The target is a PIN domain-containing protein from Archaea, possibly just one domain of it: MGMVMSSQAYIIDPTVLLLYFIGNEDAKTVVENIIEEHAYGYILEPMLVELFQKMVEYFGYTVASSRLEAIKNSNIRLINVDFELIRDAGRIKASNPSMPMVYAYMIALAKKFNATIVTADTRFRVSNINIKIEYINIE

The starting binder is a 64-residue minibinder: MAKLNPDEVRALARSAIRRFEERHGDRAAPTVRELRRILSDAETPEEVERALAEIVQIIEEFDN

The two are predicted to dock like this:
């Protein structure tokens, strides 16, 4: 066995964290691998705004605040938007004008970190971009 | 953040109820019936969102 064993890296669509907190088993597998340091996990930090809004709706403010703090204190890496990322995502969106801006950012991050995008959004499809997408089954 | 459409929210709610039932068996039967009624009564997208929220909170209180 001469191959290097390397950890999986994920760009996490924050909906996956919502599913994890609701008890989805596929989301649990991915998230626990990251928390237990068997995989790397990255989130575009501004996307946490809508996650928090949904967590407040589903869990109430106190539980939502506690879970957001747990994310902040976890080994999930929160990635800020900088000009390099804007340029990279903008180039992707220029070539795919109908693509939502958030998808372009996640694709740019996936390329930067050589990572797989994990999402529950089956509308997140790219036919001519060489990246890996893992879909979480909501059921 | 990707939005779940109403059908996806219903699927998530059904899955949560099923896992709750599997965890608790017959002890939870009255609660499972209530959770299923809450979901079946939801008709609009807003009602489906509220139904999921109510279902999750009841489950968390029971699992406490």
């Amino acid at each position: 066995m001469g191959m290097v064993m390397s950890s999986q890296a994920y760009i996490i669509d924050p909906t996956v964290l919502l599913l994890y907190f609701i008890g989805n088993e596929d989301a649990k597998t991915v998230v626990e691998n990251i928390i237990e340091e068997h995989a790397y996990g990255y989130i575009l930090e501004p996307m946490l705004v809508e996650l928090f809004q949904k967590m407040v709706e589903y869990f109430g403010y106190t539980v939502a605040s506690s879970r957001l703090e747990a994310i902040k204190n976890s080994n999930i890496r929160l990635i800020n938007v900088d000009f390099e990322l804007i340029r990279d995502a903008g180039r992707i969106k220029a070539s795919n004008p109908s693509m939502p801006m958030v998808y372009a950012y996640m694709i740019a991050l996936a390329k930067k970190f050589n990572a797989t995008i994990v999402t529950a959004d089956t509308r997140f499809r790219v036919s001519n971009i060489n990246i890996k997408i893992e879909y979480i089954n909501i059921e | 953040m990707a939005k779940l459409n109403p059908d996806e929210v219903r699927a998530l709610a059904r899955s949560a109820i099923r896992r709750f039932e599997e965890r608790h068996g017959d002890r939870a039967a009255p609660t499972v019936r209530e959770l299923r009624r809450i979901l079946s009564d939801a008709e609009t997208p807003e009602e489906v969102e509220r139904a999921l929220a109510e279902i999750v909170q009841i489950i968390e209180e029971f699992d406490n």

The site is mostly helical. The target offers nonpolar side chains at L18, L19, I22, Y58 and F59, along with charged ones at E50, K54 and E57, while its loops add G23, N24, A120, R123, I138 and E139. The binder meets it with an N-terminal loop and helices 1 and 3. Every structure and outcome here comes from computation, with nothing measured at the bench. Each round mutates the template, meaning the best design so far, and is judged against it.

Round 1 makes L12→W in binder helix 1, where the leucine rests against target L19, I22 and I138. The variant comes out far behind in the prediction and is dropped. No reliable binding pose emerges, plausibly because the indole is too large for the space that leucine fills.

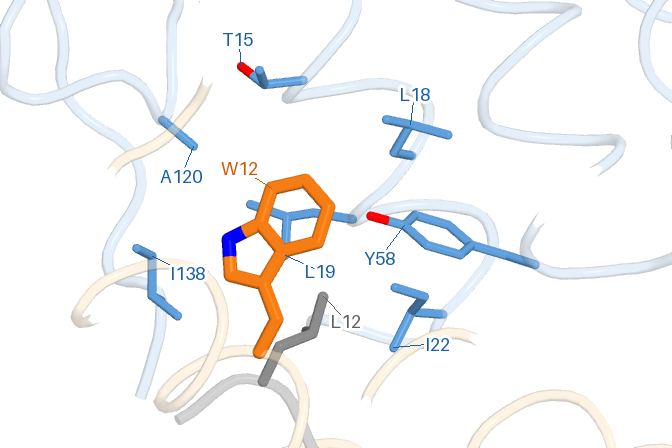
L12→W near target L18, L19, I22 and I138, with the old side chain gray, the new one orange and target residues blue. Dashes in these pictures mark polar contacts in a single prediction; the text follows the consensus of the predictions, so the two can differ.

Round 2 tries E60→I in helix 3, replacing a glutamate that forms a salt bridge with target R67. The calculation disfavors it, so E60 stays. The binder cannot be placed with confidence, and the loss of that charge pair is a reasonable suspect.

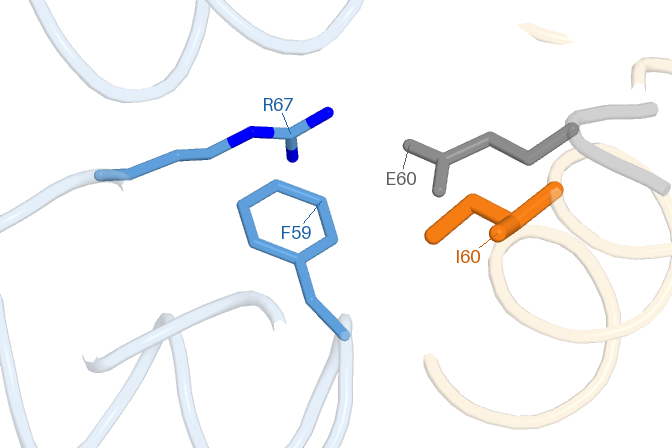
E60→I beside target F59 and R67.

Round 3 combines R19→N and A53→V. Binder R19 hydrogen-bonds to the backbone of target G23 and lies against G23 and N24, while binder A53 touches target Y58. The pair comes out about level in the prediction, leaving the template as it was. Asparagine keeps the hydrogen bond and valine still meets Y58, which may explain the tolerance, although salt bridges from binder R18 to target E139 and from binder E49 to target K54 disappear.

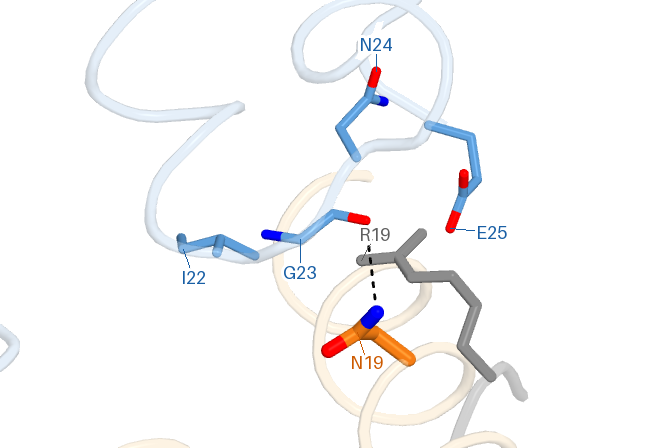
R19→N with target I22, G23, N24 and E25.

In round 4, E8→Q changes a helix 1 residue touching target I138, and Q57→N shortens a helix 3 residue that hydrogen-bonds to the backbone of target Y58. Together they are expected to reduce affinity, and neither is kept. The pose is uncertain. Asparagine may fall short of that backbone, but the two effects cannot be separated.

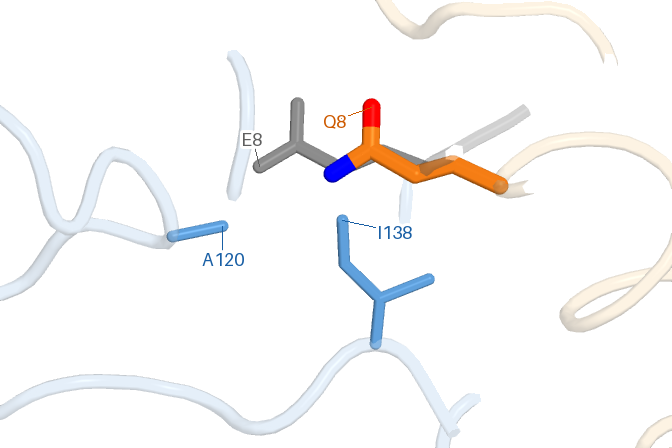
E8→Q near target A120 and I138.

Round 5 introduces L12→E at the leucine that sits against target L19, I22 and I138. This is strongly disfavored by the calculation and set aside. No convincing complex forms, probably because a carboxylate would give up water for nonpolar neighbors that offer little in return.

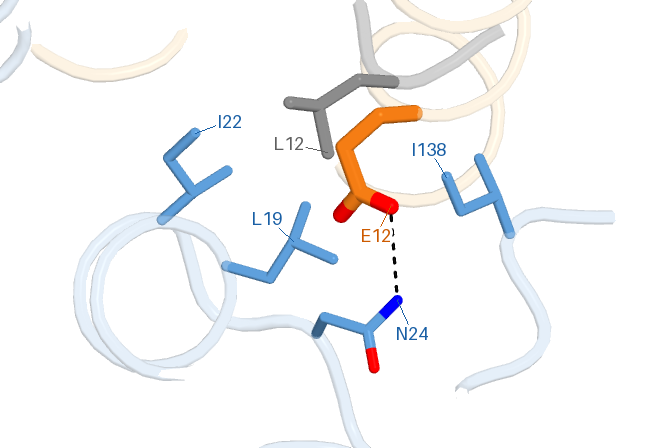
L12→E among target L19, I22, N24 and I138.

Round 6 makes L52→R in helix 3, where the leucine leans on target Y58. The design falls far behind in the prediction, and L52 remains. There is no dependable pose to inspect, but a long, charged side chain could upset either the packing against the ring or the binder's own fold.

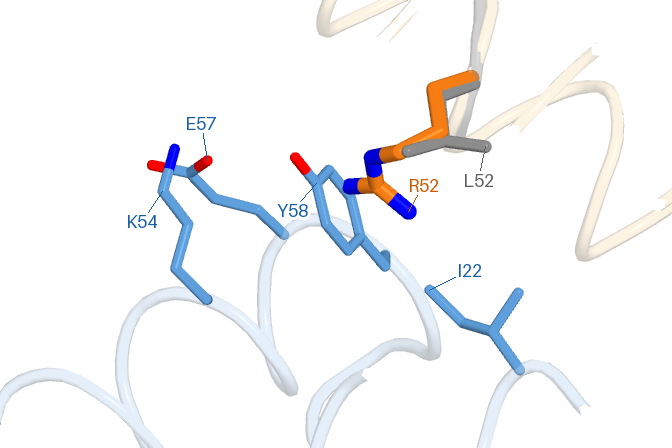
L52→R laid onto the template's pose, near target K54, E57 and Y58.

Round 7 pairs A2→M with E8→Y. In the binder's loop, A2 makes a backbone hydrogen bond to target T15 and touches D121, while binder E8 contacts target I138. The pair is favored by the calculation and becomes the template. The pose shifts, and M2 now lies against target E50 and makes a backbone hydrogen bond to it. Y8 hydrogen-bonds to the backbone of target T15 and nestles among T15, L18, L19, A120 and I138. Binder L4 gains target K54 and Y58, binder L12 exchanges target I138 for L18, and binder A11 and A53 draw away from target E139 and Y58, respectively. A ring tipped with a hydroxyl seems well suited to this largely nonpolar patch, though either mutation may contribute.

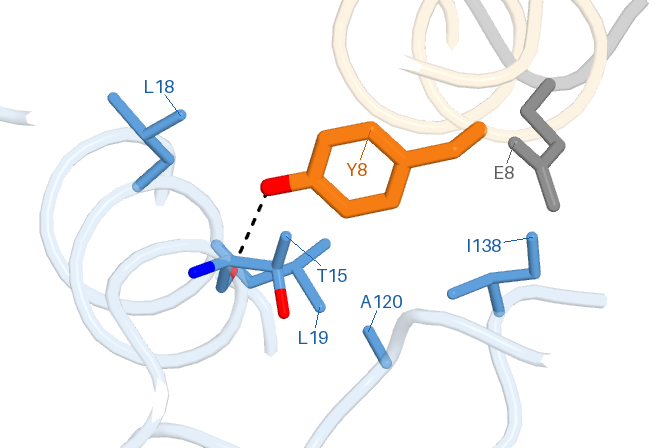
E8→Y with target T15, L18, L19, A120 and I138.

Round 8 tests A11→W and L52→V, at positions touching target I138 and Y58, respectively. They are expected to reduce affinity sharply and are discarded. The model settles on no clear pose. Tryptophan may crowd the target near I138, valine may fail to reach Y58, or both.

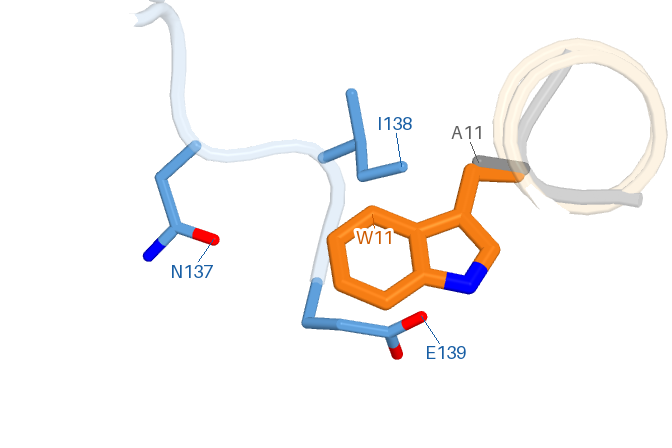
A11→W superposed on the template's pose, beside target N137, I138 and E139.

Round 9 brings K3→M, at a loop residue with a backbone hydrogen bond to target R123, and A16→K, at a helix 1 residue resting on target I22. The calculation strongly disfavors the combination, and the template stands. With the placement unresolved, one guess is that lysine is too long and polar for a spot where a methyl group meets isoleucine.

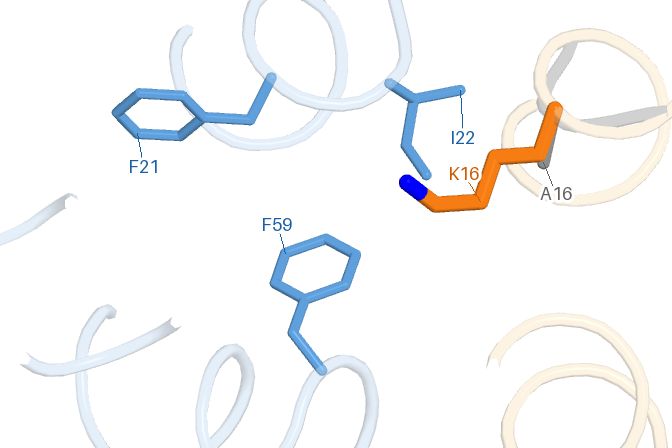
A16→K laid onto the template's pose, near target F21, I22 and F59.

Round 10 makes Y8→Q and L12→F. Binder Y8 hydrogen-bonds to target T15 and covers the patch around L18 and L19, while binder L12 contacts target L18, L19 and I22. The variant lands far behind in the prediction and is not kept. It has no trustworthy pose, perhaps because it removes a ring that fits and adds another where room is limited.

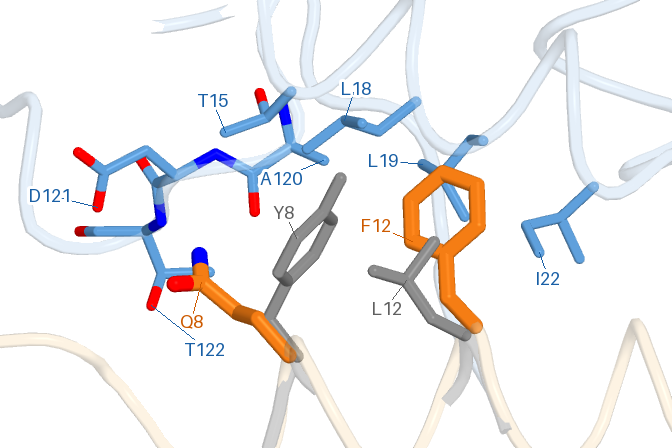
L12→F and Y8→Q overlaid on the template's pose, with target T15, L18, L19, I22 and A120.

In round 11, L12→Q alters the contact with target L18, L19 and I22, and E49→V alters helix 3. Binder E49 forms a salt bridge with target K54 and both touches and hydrogen-bonds to Y58, though it sits near the like charge of E57. A large loss of affinity is expected, so both are dropped. The binding mode is undefined. An amide among nonpolar groups and the loss of E49's polar contacts could each be costly.

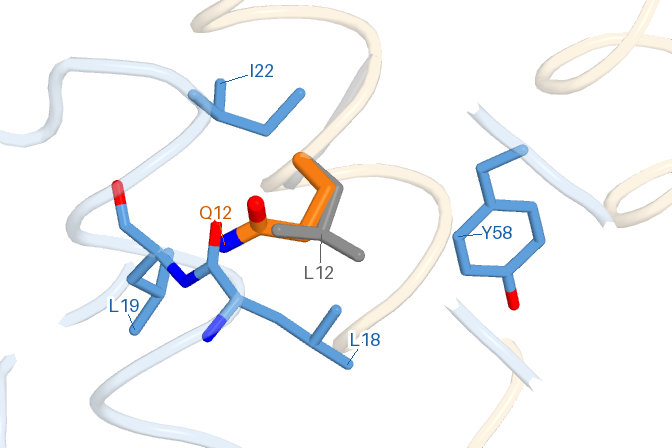
L12→Q placed on the template's pose, among target L18, L19, I22 and Y58.

Round 12 combines K3→E and A53→K. Binder K3 has its backbone hydrogen bond to target R123, and binder A53 only grazes target E57 and Y58. The pair comes out ahead in the prediction and is carried forward. E3 keeps the backbone bond, while K53 lies along target E57 and Y58 and forms a salt bridge with E57. Binder S15 gains a hydrogen bond to target N24, although binder E22 approaches the like charge of target E25. Better charge matching at either mutated position may account for the gain.

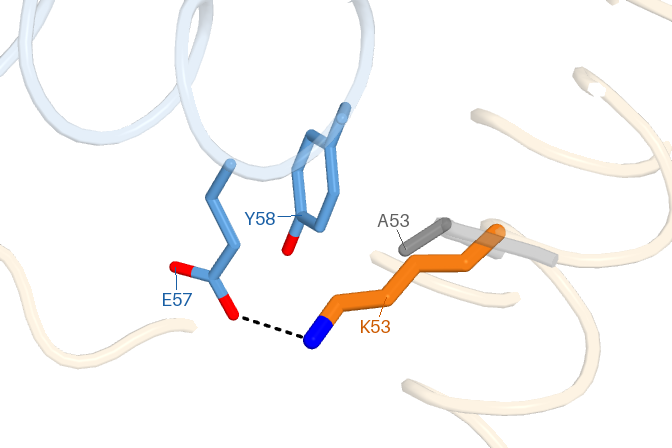
A53→K beside target E57 and Y58.

Round 13 tries M2→D and Y8→E. Binder M2 touches target P14, T15 and E50, with a backbone hydrogen bond to E50, and binder Y8 sits among target T15, L18, L19, A120 and I138. The result is heavily disfavored by the calculation and left behind. No credible pose is found, and the likely trouble is that small, charged groups replace substantial nonpolar packing.

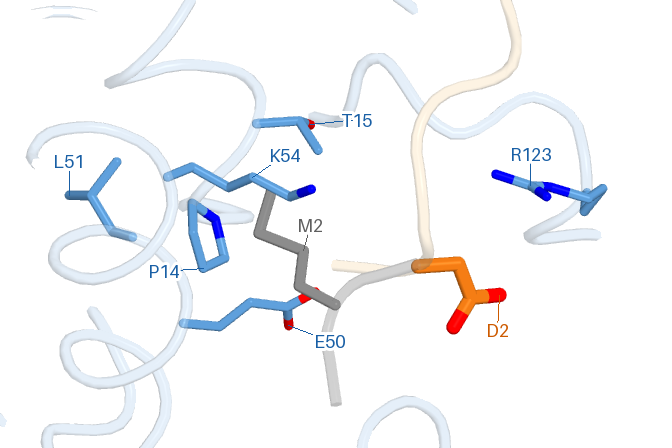
M2→D near target P14, T15, E50 and K54.

Round 14 makes D7→E, at a residue just brushing target I138, and L12→V, at one now contacting target L18, L19, I22 and Y58. The variant comes out behind in the prediction, and the template is unchanged. V12 reaches only target L19 and I22, and E7 lies near the like charge of target E139. Binder Y8 loses target I138, although binder M1 picks up target Y103, and M2 picks up target L51 and K54. Thinner packing and repulsion may outweigh those additions.

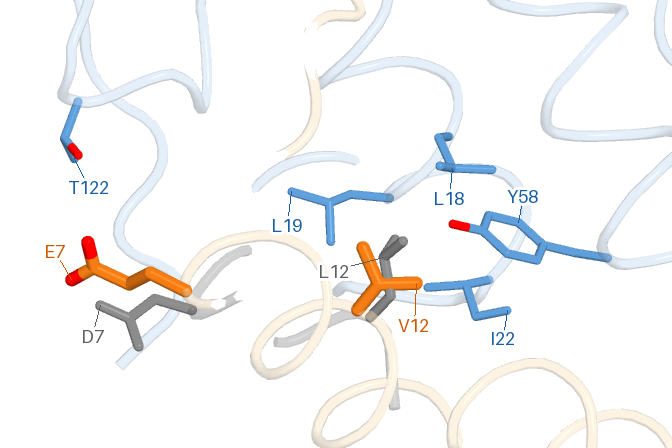
L12→V and D7→E with target L18, L19, I22, Y58 and T122.

Round 15 introduces N5→T in the binder's loop, where the asparagine scarcely reaches target R123. This mutation is expected to enhance affinity and joins the template. Threonine sits against R123, so its compact, branched side chain may offer the arginine a better surface to lie on.

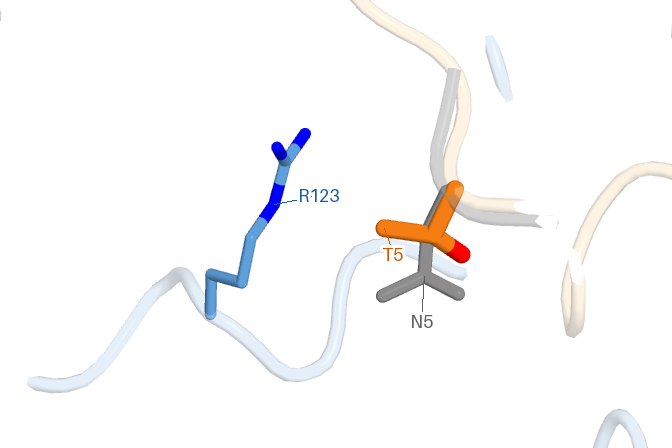
N5→T next to target R123.

Round 16 pairs L12→K with R14→E. Binder L12 meets target L18, L19, I22 and Y58, and binder R14 hydrogen-bonds to the backbone of target I138. The calculation strongly disfavors them, and neither is retained. The complex is too uncertain to read, but lysine would put a charge among nonpolar groups, and glutamate cannot donate arginine's hydrogen bond.

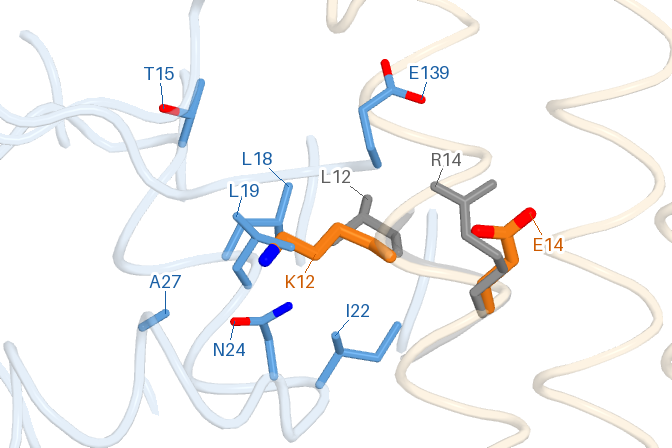
L12→K and R14→E laid onto the template's pose, near target L18, L19, I22 and E139.

Round 17 makes Y8→Q alone, at the tyrosine that bonds to the backbone of target T15 and contacts T15, L18, L19, A120 and I138. It comes out far behind in the prediction, so Y8 stays. No reliable pose remains. This isolates the tyrosine's importance to the template and suggests that a flexible amide cannot replace its ring and well-placed hydroxyl.

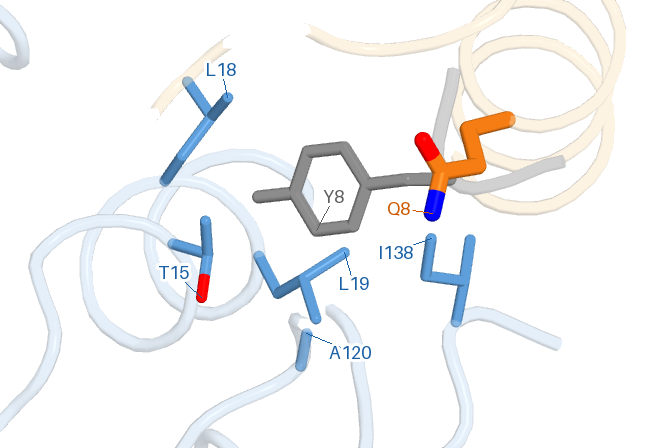
Y8→Q among target T15, L18, L19, A120 and I138.

Round 18 tests M2→I, at the contact with target P14, T15 and E50, and L12→S, at the contact with target L18, L19, I22 and Y58. The pair is expected to reduce affinity greatly and is rejected. The binder's position is poorly determined. Serine is probably too small and polar to stand in for leucine, though the branched isoleucine may also play a part.

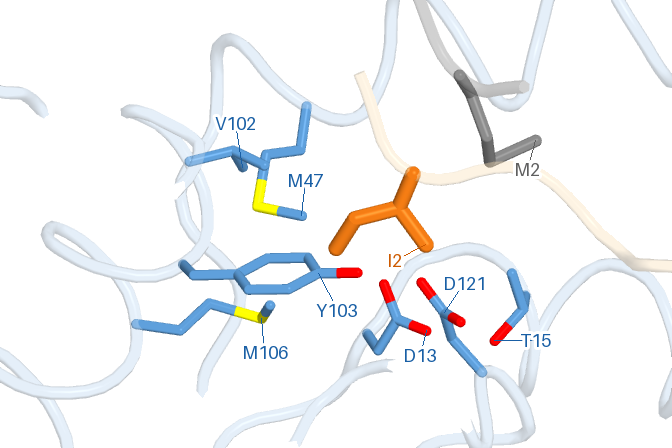
M2→I with target D13, T15, M47, Y103 and D121.

The best design is the template from round 15, which carries A2→M, K3→E, N5→T, E8→Y and A53→K. It comes out far ahead of the start in the prediction, with a confidently modelled interface: MMELTPDYVRALARSAIRRFEERHGDRAAPTVRELRRILSDAETPEEVERALKEIVQIIEEFDN

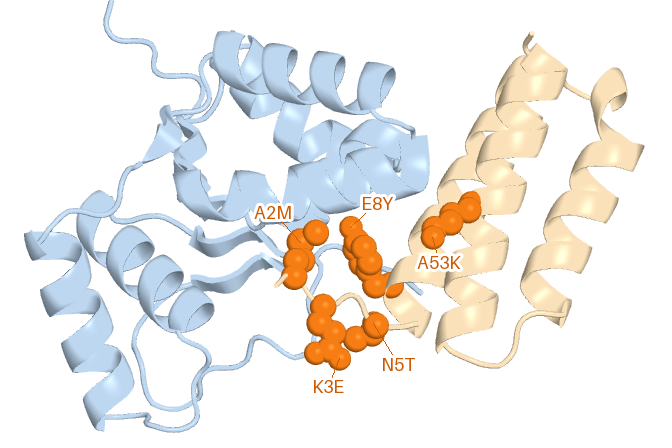
The whole final complex, with the target pale blue, the binder pale orange and side chains that differ from the start as orange spheres.

Against this target, the predictions chiefly favor a close, largely nonpolar fit between binder helix 1 and the surface around target L18, L19 and I22. Binder position 8 does best with tyrosine, which combines broad packing with a hydrogen bond to the backbone of target T15. Position 12 does best with leucine: tryptophan and glutamate are each strongly disfavored alone, and phenylalanine, glutamine, valine, lysine and serine all fall behind when paired with other mutations. Alanine appears to suit binder positions 11 and 16, though that evidence also comes from pairs.

On helix 3, the favored arrangement gathers binder E49, L52 and K53 around target Y58, with K53 pairing with target E57 and binder V56 against target F59. Glutamate is preferred to isoleucine at binder position 60. In the binder's loop, the favored design lays M2 against target P14, T15 and E50, and L4 against target K54 and Y58. It holds target R123 with T5 and with E3, which forms a salt bridge in the final model. The predictions argue most clearly against charge or excess bulk at binder position 12, arginine at position 52, and giving up the tyrosine at position 8.